The target was an XRE family transcriptional regulator from Coriobacteriia.

Target sequence: MAIKDVLPRLRRERGLTQEDLAKKLFITRQAVSRWETGETAPGIDMTKLIAVTLDVPVTELLEMPEHYCQSCGMMFTAPDQHGHEADGTEVEDFCRWCYDDGAYTYETTMEDMIEDCAPRMAEAMGWTVDESASLLGAVLPTLKRWKKSR

Starting minibinder: DEDNLSEEEAERIVRLILAIAEEDLDNPRAVVDRILEIIKDLSPKEKERVFERLREETKDNGELYHFLTAFYRVVKLGSRTMMAFYLFQYARQ

Predicted structure:
């Protein structure tokens, strides 16, 4: 579902008018109204702020695939894309390019992975690298590999 | 909402999509853009009928079958975000 379908529900569930939400975001009510009618869409940075403001994961404001890699975000489309543990057991949560033989395939930081992957996504979509990096930067911090859980 | 395609029309659409996908699968973005243009005016029921036939026609070609199956899943949802992560899986390979 697009943000125009989700945002009115999430806003109303929190008892907020469009004006109330606009004040929290430091924007006009008209900007919120245009999002909710579908005339415009918020950019990725504003989408992240909306997520924080409404206390939801950013992925609820993005239409993510039902199943995707918890390291790089790629959609699973075929059975042979999953990684495996050392004993050969298939891993549901990770693609074989990120995790295989019981370990991550290479050590990296989240920031370095975004830097590597953004140009590839940009080429595939016909987007700028900055647009792709913004999307990956919003999504990757929510994934199991990169979440802060200590 | 309605399925107004004749059998002949549906067959022509199926053959056109297959020709496009078979020729250019090495460039998935271009294939996606061309298929989207072909199906843009089809109803949900017409799209479902066309893609059911595409799955049947490609059942013995695993690469093309998986491409078309995943593509239709993304089309049903109509999401730019989902399309980005769908096409990104080709860039991972």
């Amino acid at each position: 579902m697009a943000i125009k379908d989700v945002l009115p529900r999430l806003r109303r569930e929190r008892g907020l008018t469009q004006e109330d939400l606009a004040k929290k975001l430091f924007i006009t009510r008209q900007a919120v109204s245009r999002w909710e009618t579908g005339e415009t869409a918020p950019g990725i940075d504003m989408t992240k702020l909306i997520a924080v403001t409404l206390d939801v994961p950013v992925t609820e404001l993005l239409e993510m695939p039902e199943h995707y890699c918890q390291s790089c975000g790629m959609m699973f489309t075929a059975p042979d894309q999953h990684g495996h543990e050392a004993d050969g057991t298939e891993v549901e949560d990770f693609c074989r390019w990120c995790y295989d033989d019981g370990a991550y395939t290479y050590e990296t930081t989240m920031e370095d992975m975004i830097e590597d992957c953004a140009p590839r996504m940009a080429e595939a979509m016909g987007w700028t690298v900055d647009e792709s990096a913004s999307l990956l930067g919003a999504v990757l911090p929510t994934l199991k590999r990169w979440k802060k859980s200590r | 909402d309605e399925d107004n395609l004749s059998e002949e029309e549906a067959e022509r659409i199926v053959r056109l999509i297959l020709a496009i996908a078979e020729e250019d699968l090495d460039n998935p973005r271009a294939v996606v853009d061309r298929i989207l243009e072909i199906i843009k005016d089809l109803s949900p029921k017409e799209k479902e009928r066309v893609f059911e036939r595409l799955r049947e026609e490609t059942k013995d070609n695993g690469e093309l079958y998986h491409f078309l199956t995943a593509f239709y899943r993304v089309v049903k949802l109509g999401s730019r975000t989902m399309m980005a992560f769908y096409l990104f899986q080709y860039a991972r390979q």

All structures and binding changes here were predicted by a computational model, and none was measured.

## Variant 1: Leu77Ile and Ser79Tyr

Leu77Ile in binder helix 4 and Ser79Tyr in the following loop together decreased predicted affinity, and the starting design was retained. Leu77 had only grazed target Glu63, while Ser79 had rested against that residue and hydrogen-bonded to its backbone. The variant could not be placed reliably on the target. Tyrosine may have been too bulky for the loop, but the effects of the two mutations could not be separated.

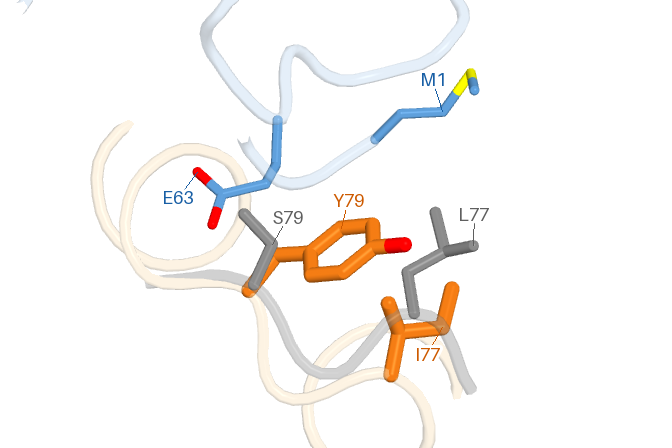
Leu77Ile and Ser79Tyr near target Met1 and Glu63, with old side chains gray, new ones orange and target residues blue. These views use one predicted model apiece and draw its polar contacts as dashes; the text follows the consensus of the predictions, so the two can differ.

## Variant 2: Ala84Trp

Ala84Trp, in binder helix 5, was predicted to impair binding severely and was dropped. The alanine had nestled against target Met121, Met125 and Trp127, and with tryptophan no dependable binding arrangement emerged. Although that patch is hydrophobic, it probably lacked room for a large ring system where a methyl group had been.

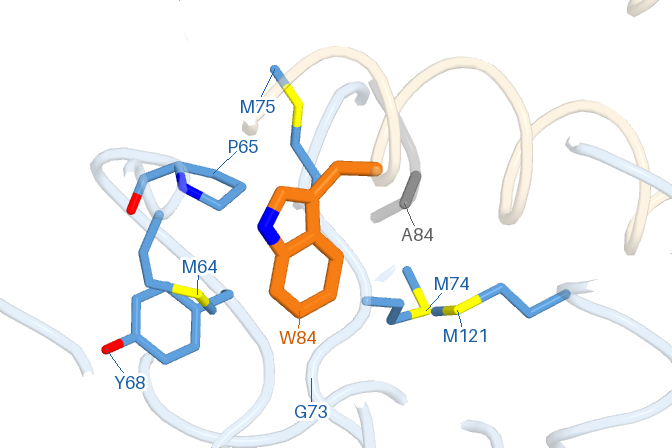
Ala84Trp, laid onto the earlier design's pose, with target residues including Met64, Pro65, Tyr68 and Met121.

## Variant 3: Met83Asp

With Met83Asp in helix 5, the binder was predicted to bind much more weakly, so methionine stayed. It had lain against target Met125, whereas the variant's position on the target was uncertain. Aspartate is short and charged, and probably could not replace a contact between two flexible, nonpolar side chains.

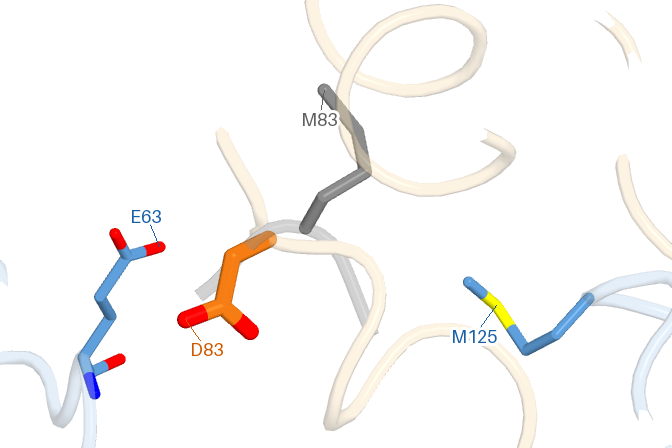
Met83Asp with target Glu63 and Met125.

## Variant 4: Gln89Met

Predicted affinity decreased with Gln89Met in binder helix 5, and the mutation was set aside. Glutamine had touched target Met74 and Thr77 and formed a hydrogen bond with target Gln81. The variant gave no trustworthy complex. Methionine has a similar length but lacks the amide, which suggested that polar interactions mattered here.

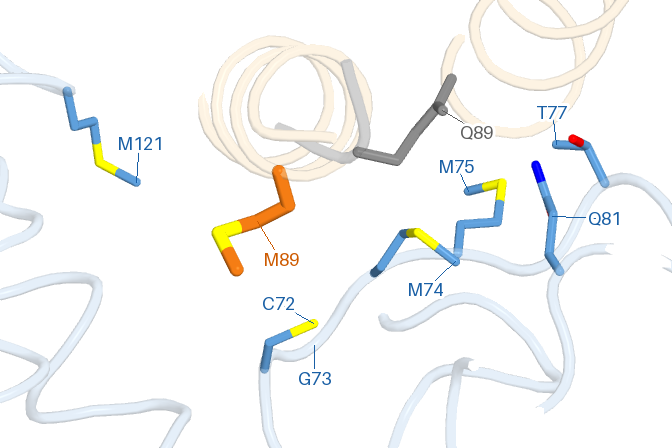
Gln89Met among target residues including Met74, Thr77 and Gln81.

## Variant 5: Phe88Arg

Phe88Arg, also in binder helix 5, sharply decreased predicted affinity and was not kept. The phenyl ring had sat among four sulfur-containing target residues: Cys72, Met74, Cys117 and Met121. With arginine, the binding geometry was unresolved. Burying a charge in such nonpolar surroundings was likely costly, as was giving up the ring's fit.

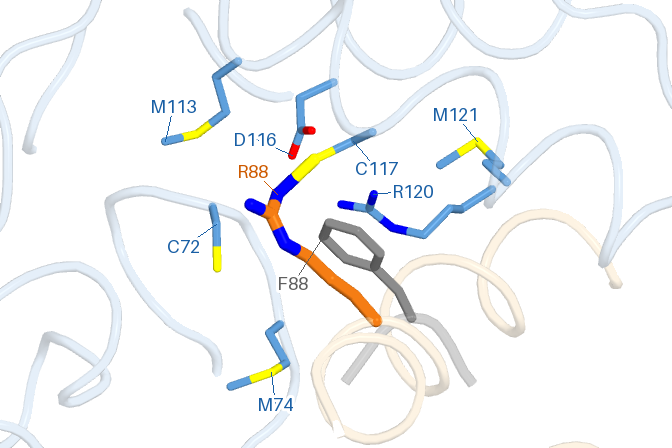
Phe88Arg with target residues including Cys72, Met74, Cys117 and Met121.

## Variant 6: Ala70Gly

Ala70Gly, in binder helix 4, was predicted to improve binding, and this variant became the best design so far. Alanine had pressed against target Thr77, while glycine made only glancing contact with target Met75 and Thr77. Elsewhere, binder Gln89 gained a hydrogen bond to target Thr77. Removing the methyl group may have let these polar groups settle together, outweighing glycine's usual cost in a helix.

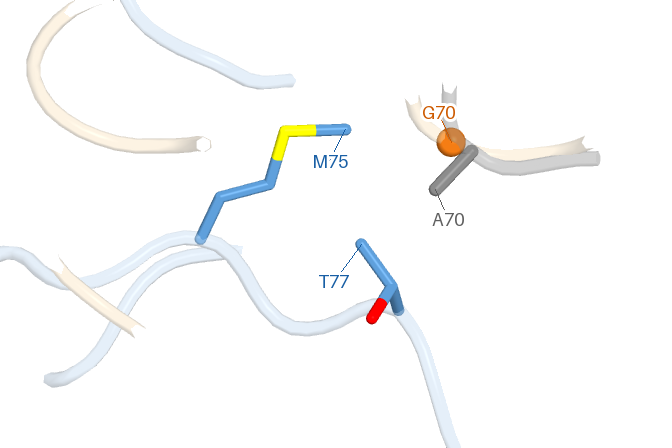
Ala70Gly beside target Met75 and Thr77.

## Variant 7: Phe85Val

Adding Phe85Val in binder helix 5 to the Ala70Gly design caused a large decrease in predicted affinity, and phenylalanine was retained. It had contacted target Met64, Pro65, Gly73, Met121, Leu135, Leu136 and Val139, and its backbone had hydrogen-bonded to that of target Met75. The variant could not be positioned with confidence. Valine is hydrophobic too, but was probably too short to fill this broad pocket.

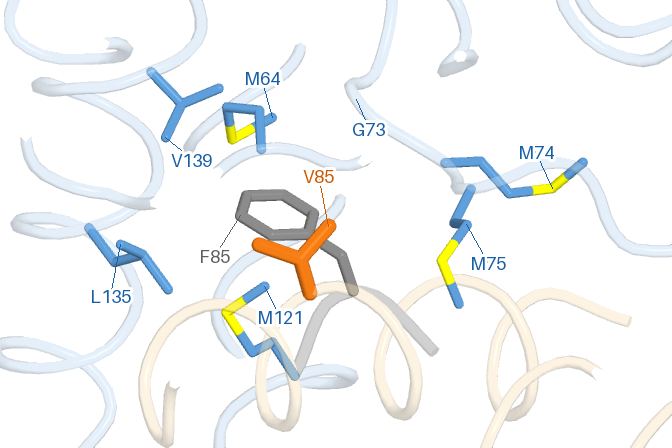
Phe85Val with target residues including Met64, Met121, Leu135 and Val139.

## Variant 8: Ala91Asn

The variant carrying Ala91Asn, at the end of binder helix 5, was predicted to bind more weakly and went no further. Both residues leaned on target Arg120 and hydrogen-bonded to it through their own backbone. Asparagine added a hydrogen bond to that arginine's backbone, so the contacts did not explain the decline. Its lower helix propensity may have contributed.

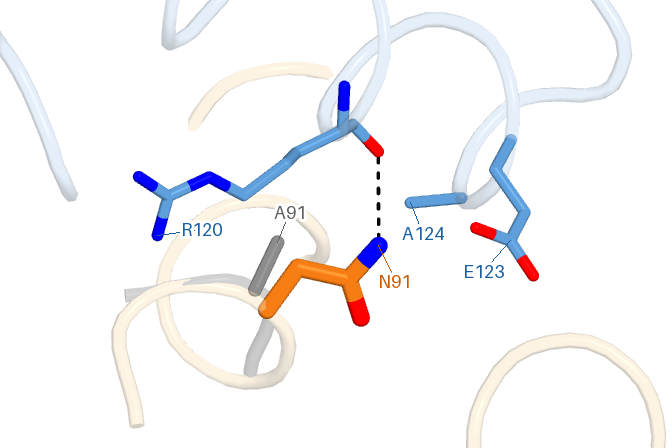
Ala91Asn near target Arg120, Glu123 and Ala124.

## Variant 9: Leu77Phe

Leu77Phe in binder helix 4 left predicted affinity essentially unchanged and was not adopted. In the best design so far, leucine had rested on target Glu63. Phenylalanine only brushed that residue, and binder Ser79 lost its hydrogen bond to the same glutamate's backbone. These contacts therefore appeared to contribute little.

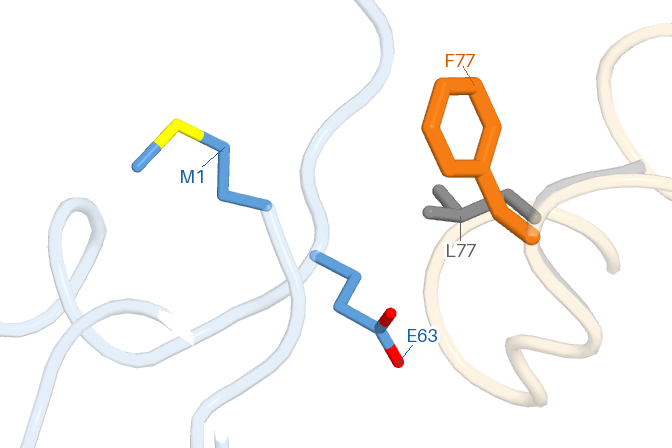
Leu77Phe with target Met1 and Glu63.

## Variant 10: Phe88Asn and Gln93Met

Phe88Asn in helix 5, combined with Gln93Met at the binder's C-terminus, was predicted to impair binding greatly, and neither was kept. Binder Phe88 had occupied the pocket of target Cys72, Met74, Cys117 and Met121, while binder Gln93 had scarcely reached target Trp97 and Arg120. No reliable complex was obtained. Exchanging the ring for a small polar group seemed the likelier cause, given Phe88Arg, though neither mutation was tried alone.

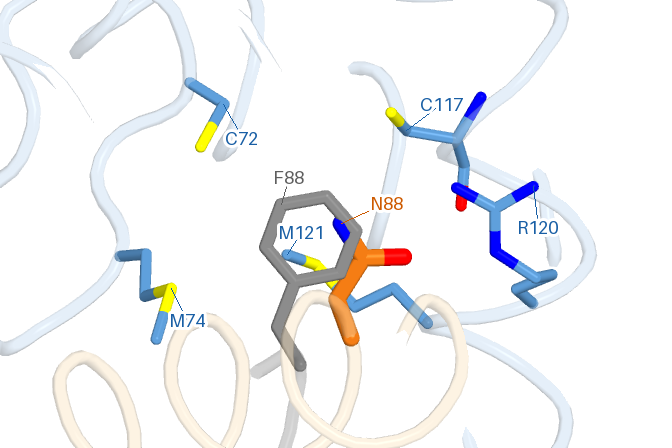
Phe88Asn with target Cys72, Met74, Cys117, Arg120 and Met121.

## Variant 11: Leu87Glu

Leu87Glu in binder helix 5 decreased predicted affinity steeply and was discarded. Leucine had covered target Ala124 and Met125, and the glutamate variant had no well-defined placement. As with Met83Asp, a carboxylate appeared poorly suited to the nonpolar surface around target Met125.

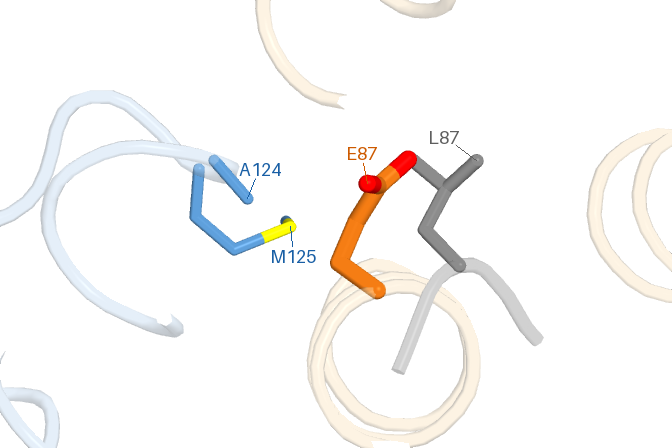
Leu87Glu beside target Ala124 and Met125.

## Variant 12: Tyr86Gln

A binder with Tyr86Gln in helix 5 was predicted to bind far more weakly, so tyrosine remained. It had lain across target Met75 and Thr77, while the variant's complex was too uncertain to assign contacts. Glutamine can form hydrogen bonds, but probably could not supply the broad, flat surface that the ring had offered this target loop.

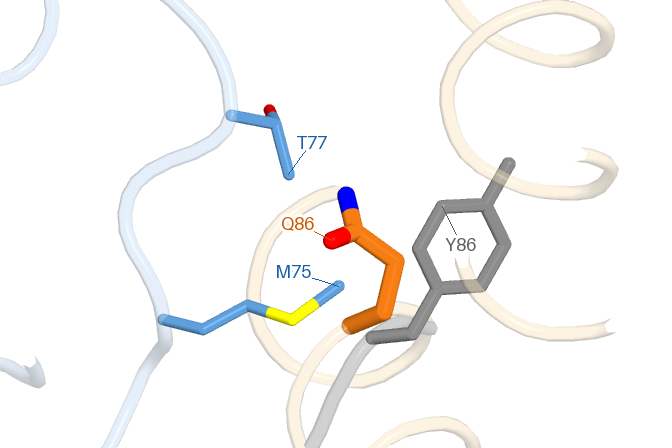
Tyr86Gln with target Met75 and Thr77.

## Variant 13: Arg29Lys and His66Tyr

Arg29Lys in binder helix 2 and His66Tyr in helix 4 together increased predicted affinity, and both joined Ala70Gly in the best design so far. Arginine had touched target Ala124 and Met125, whereas lysine reached only Ala124. Tyrosine kept histidine's contacts with target Thr77, Ala78 and Pro79 but lost its hydrogen bond to the Thr77 backbone. The larger ring may have covered this loop better, but the contacts showed no clear gain, and neither mutation could be credited alone.

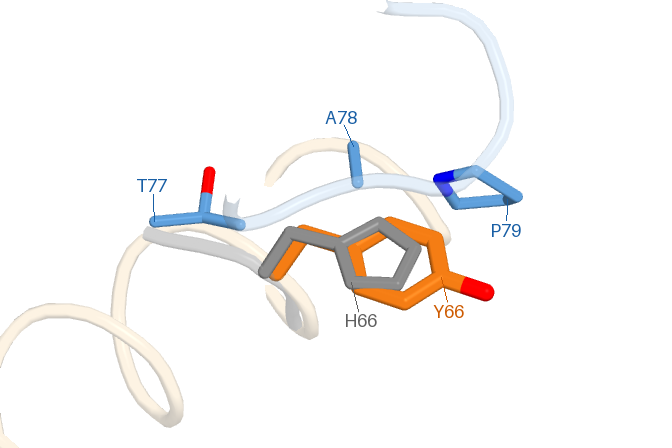
His66Tyr with target Thr77, Ala78 and Pro79.

## Variant 14: Phe88Met

Phe88Met in binder helix 5 was predicted to impair binding heavily relative to the new best design so far, and was left out. Methionine kept the contacts with target Met74 and Cys117 but lost those with Cys72 and Met121. Binder Gln89 also stopped packing against target Thr77, as did binder Arg92 against target Met74. Together with the arginine and asparagine variants, this suggested that the pocket needed the ring's shape as well as its hydrophobicity.

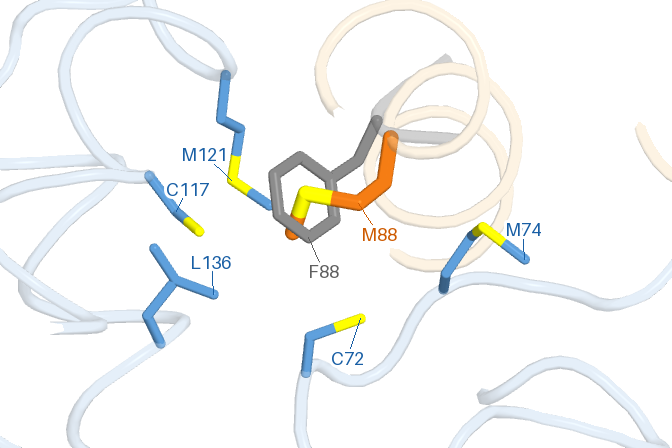
Phe88Met among target Cys72, Met74, Cys117, Met121 and Leu136.

## Variant 15: Arg73Leu

With Arg73Leu in binder helix 4, predicted affinity decreased, and arginine was kept. Both side chains contacted target Met75. Elsewhere, binder Lys29 gained a contact with target Gly126, and binder Met82 lost one with target Met75. These shifts offered no clear explanation, although leucine lacks arginine's reach and its ability to hydrogen-bond.

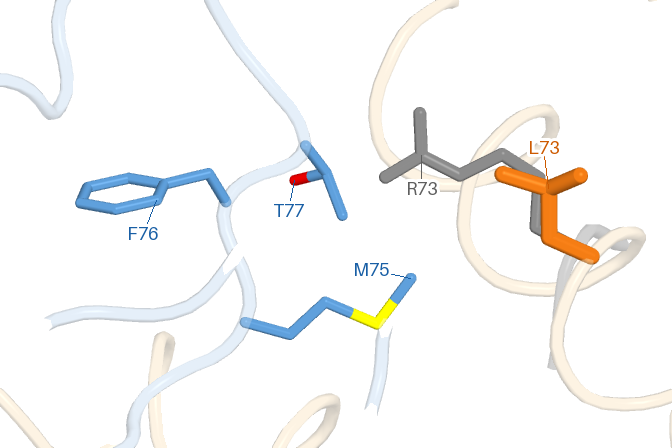
Arg73Leu near target Met75, Phe76 and Thr77.

## Variant 16: Met82Ala

The Met82Ala variant, altered in binder helix 5, was predicted to bind more tightly and became the best design so far. Methionine had touched target Pro65 and Met75, and alanine retained only Pro65. The backbone of binder Ala91 also lost its hydrogen bond to target Arg120. These losses did not account for the gain, though a small, helix-favoring residue may have fitted with less strain.

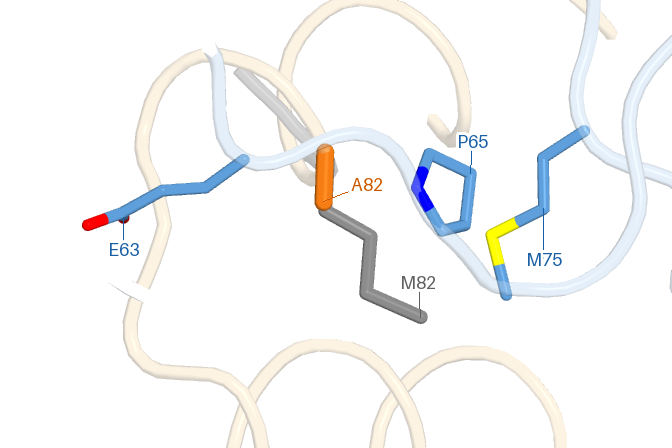
Met82Ala with target Glu63, Pro65 and Met75.

## The resulting design

The best design overall carried Arg29Lys, His66Tyr, Ala70Gly and Met82Ala, and was predicted to bind far more tightly than the starting design.

Final sequence: DEDNLSEEEAERIVRLILAIAEEDLDNPKAVVDRILEIIKDLSPKEKERVFERLREETKDNGELYYFLTGFYRVVKLGSRTAMAFYLFQYARQ

Its interface was modelled with confidence. Binder Lys29 touched both Ala124 and Met125 of the target, and binder Arg73 hydrogen-bonded to the backbone of target Phe76. Binder Arg92 lay against target Cys72 and Met74 but also near the positive charge of target Arg120, a possible repulsion that went untested.

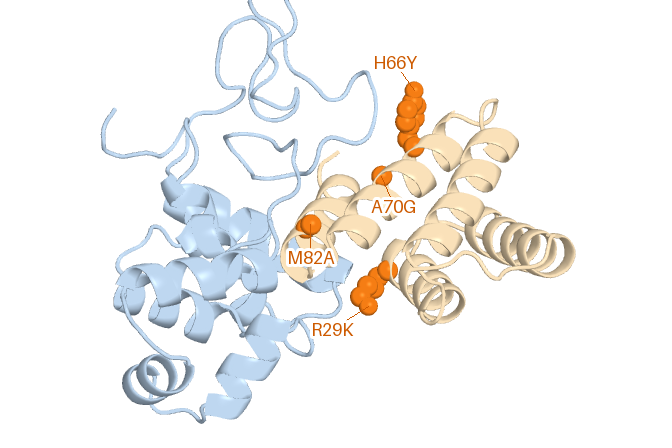
The final complex, with the target pale blue, the binder pale orange and side chains that differ from the start as orange spheres.

## What this target wants from a binder

The predictions favored an interface carried by the hydrophobic residues of binder helix 5. Binder Phe85 filled the pocket lined by target Met64, Met121, Leu135, Leu136 and Val139, and binder Phe88 sat among target Cys72, Met74, Cys117 and Met121. Binder Tyr86 covered target Met75 and Thr77. All three positions appeared to need an aromatic ring, and even nonpolar replacements at 85 and 88 fared far worse. Around target Met125, the predictions favored nonpolar side chains at binder positions 83 and 87 and a small one at 84.

Along the target loop from Met75 to Gln81, the preferred binder residues were a hydrogen-bonding glutamine at 89, arginine at 73 and glycine at 70. Binder Tyr66 and Lys29 were favored as a pair, alanine was preferred to methionine at 82, and position 77 accepted either leucine or phenylalanine. The changes to avoid, by these predictions, were charges at binder positions 83, 87 or 88, bulk at 84, and loss of the rings at 85, 86 or 88.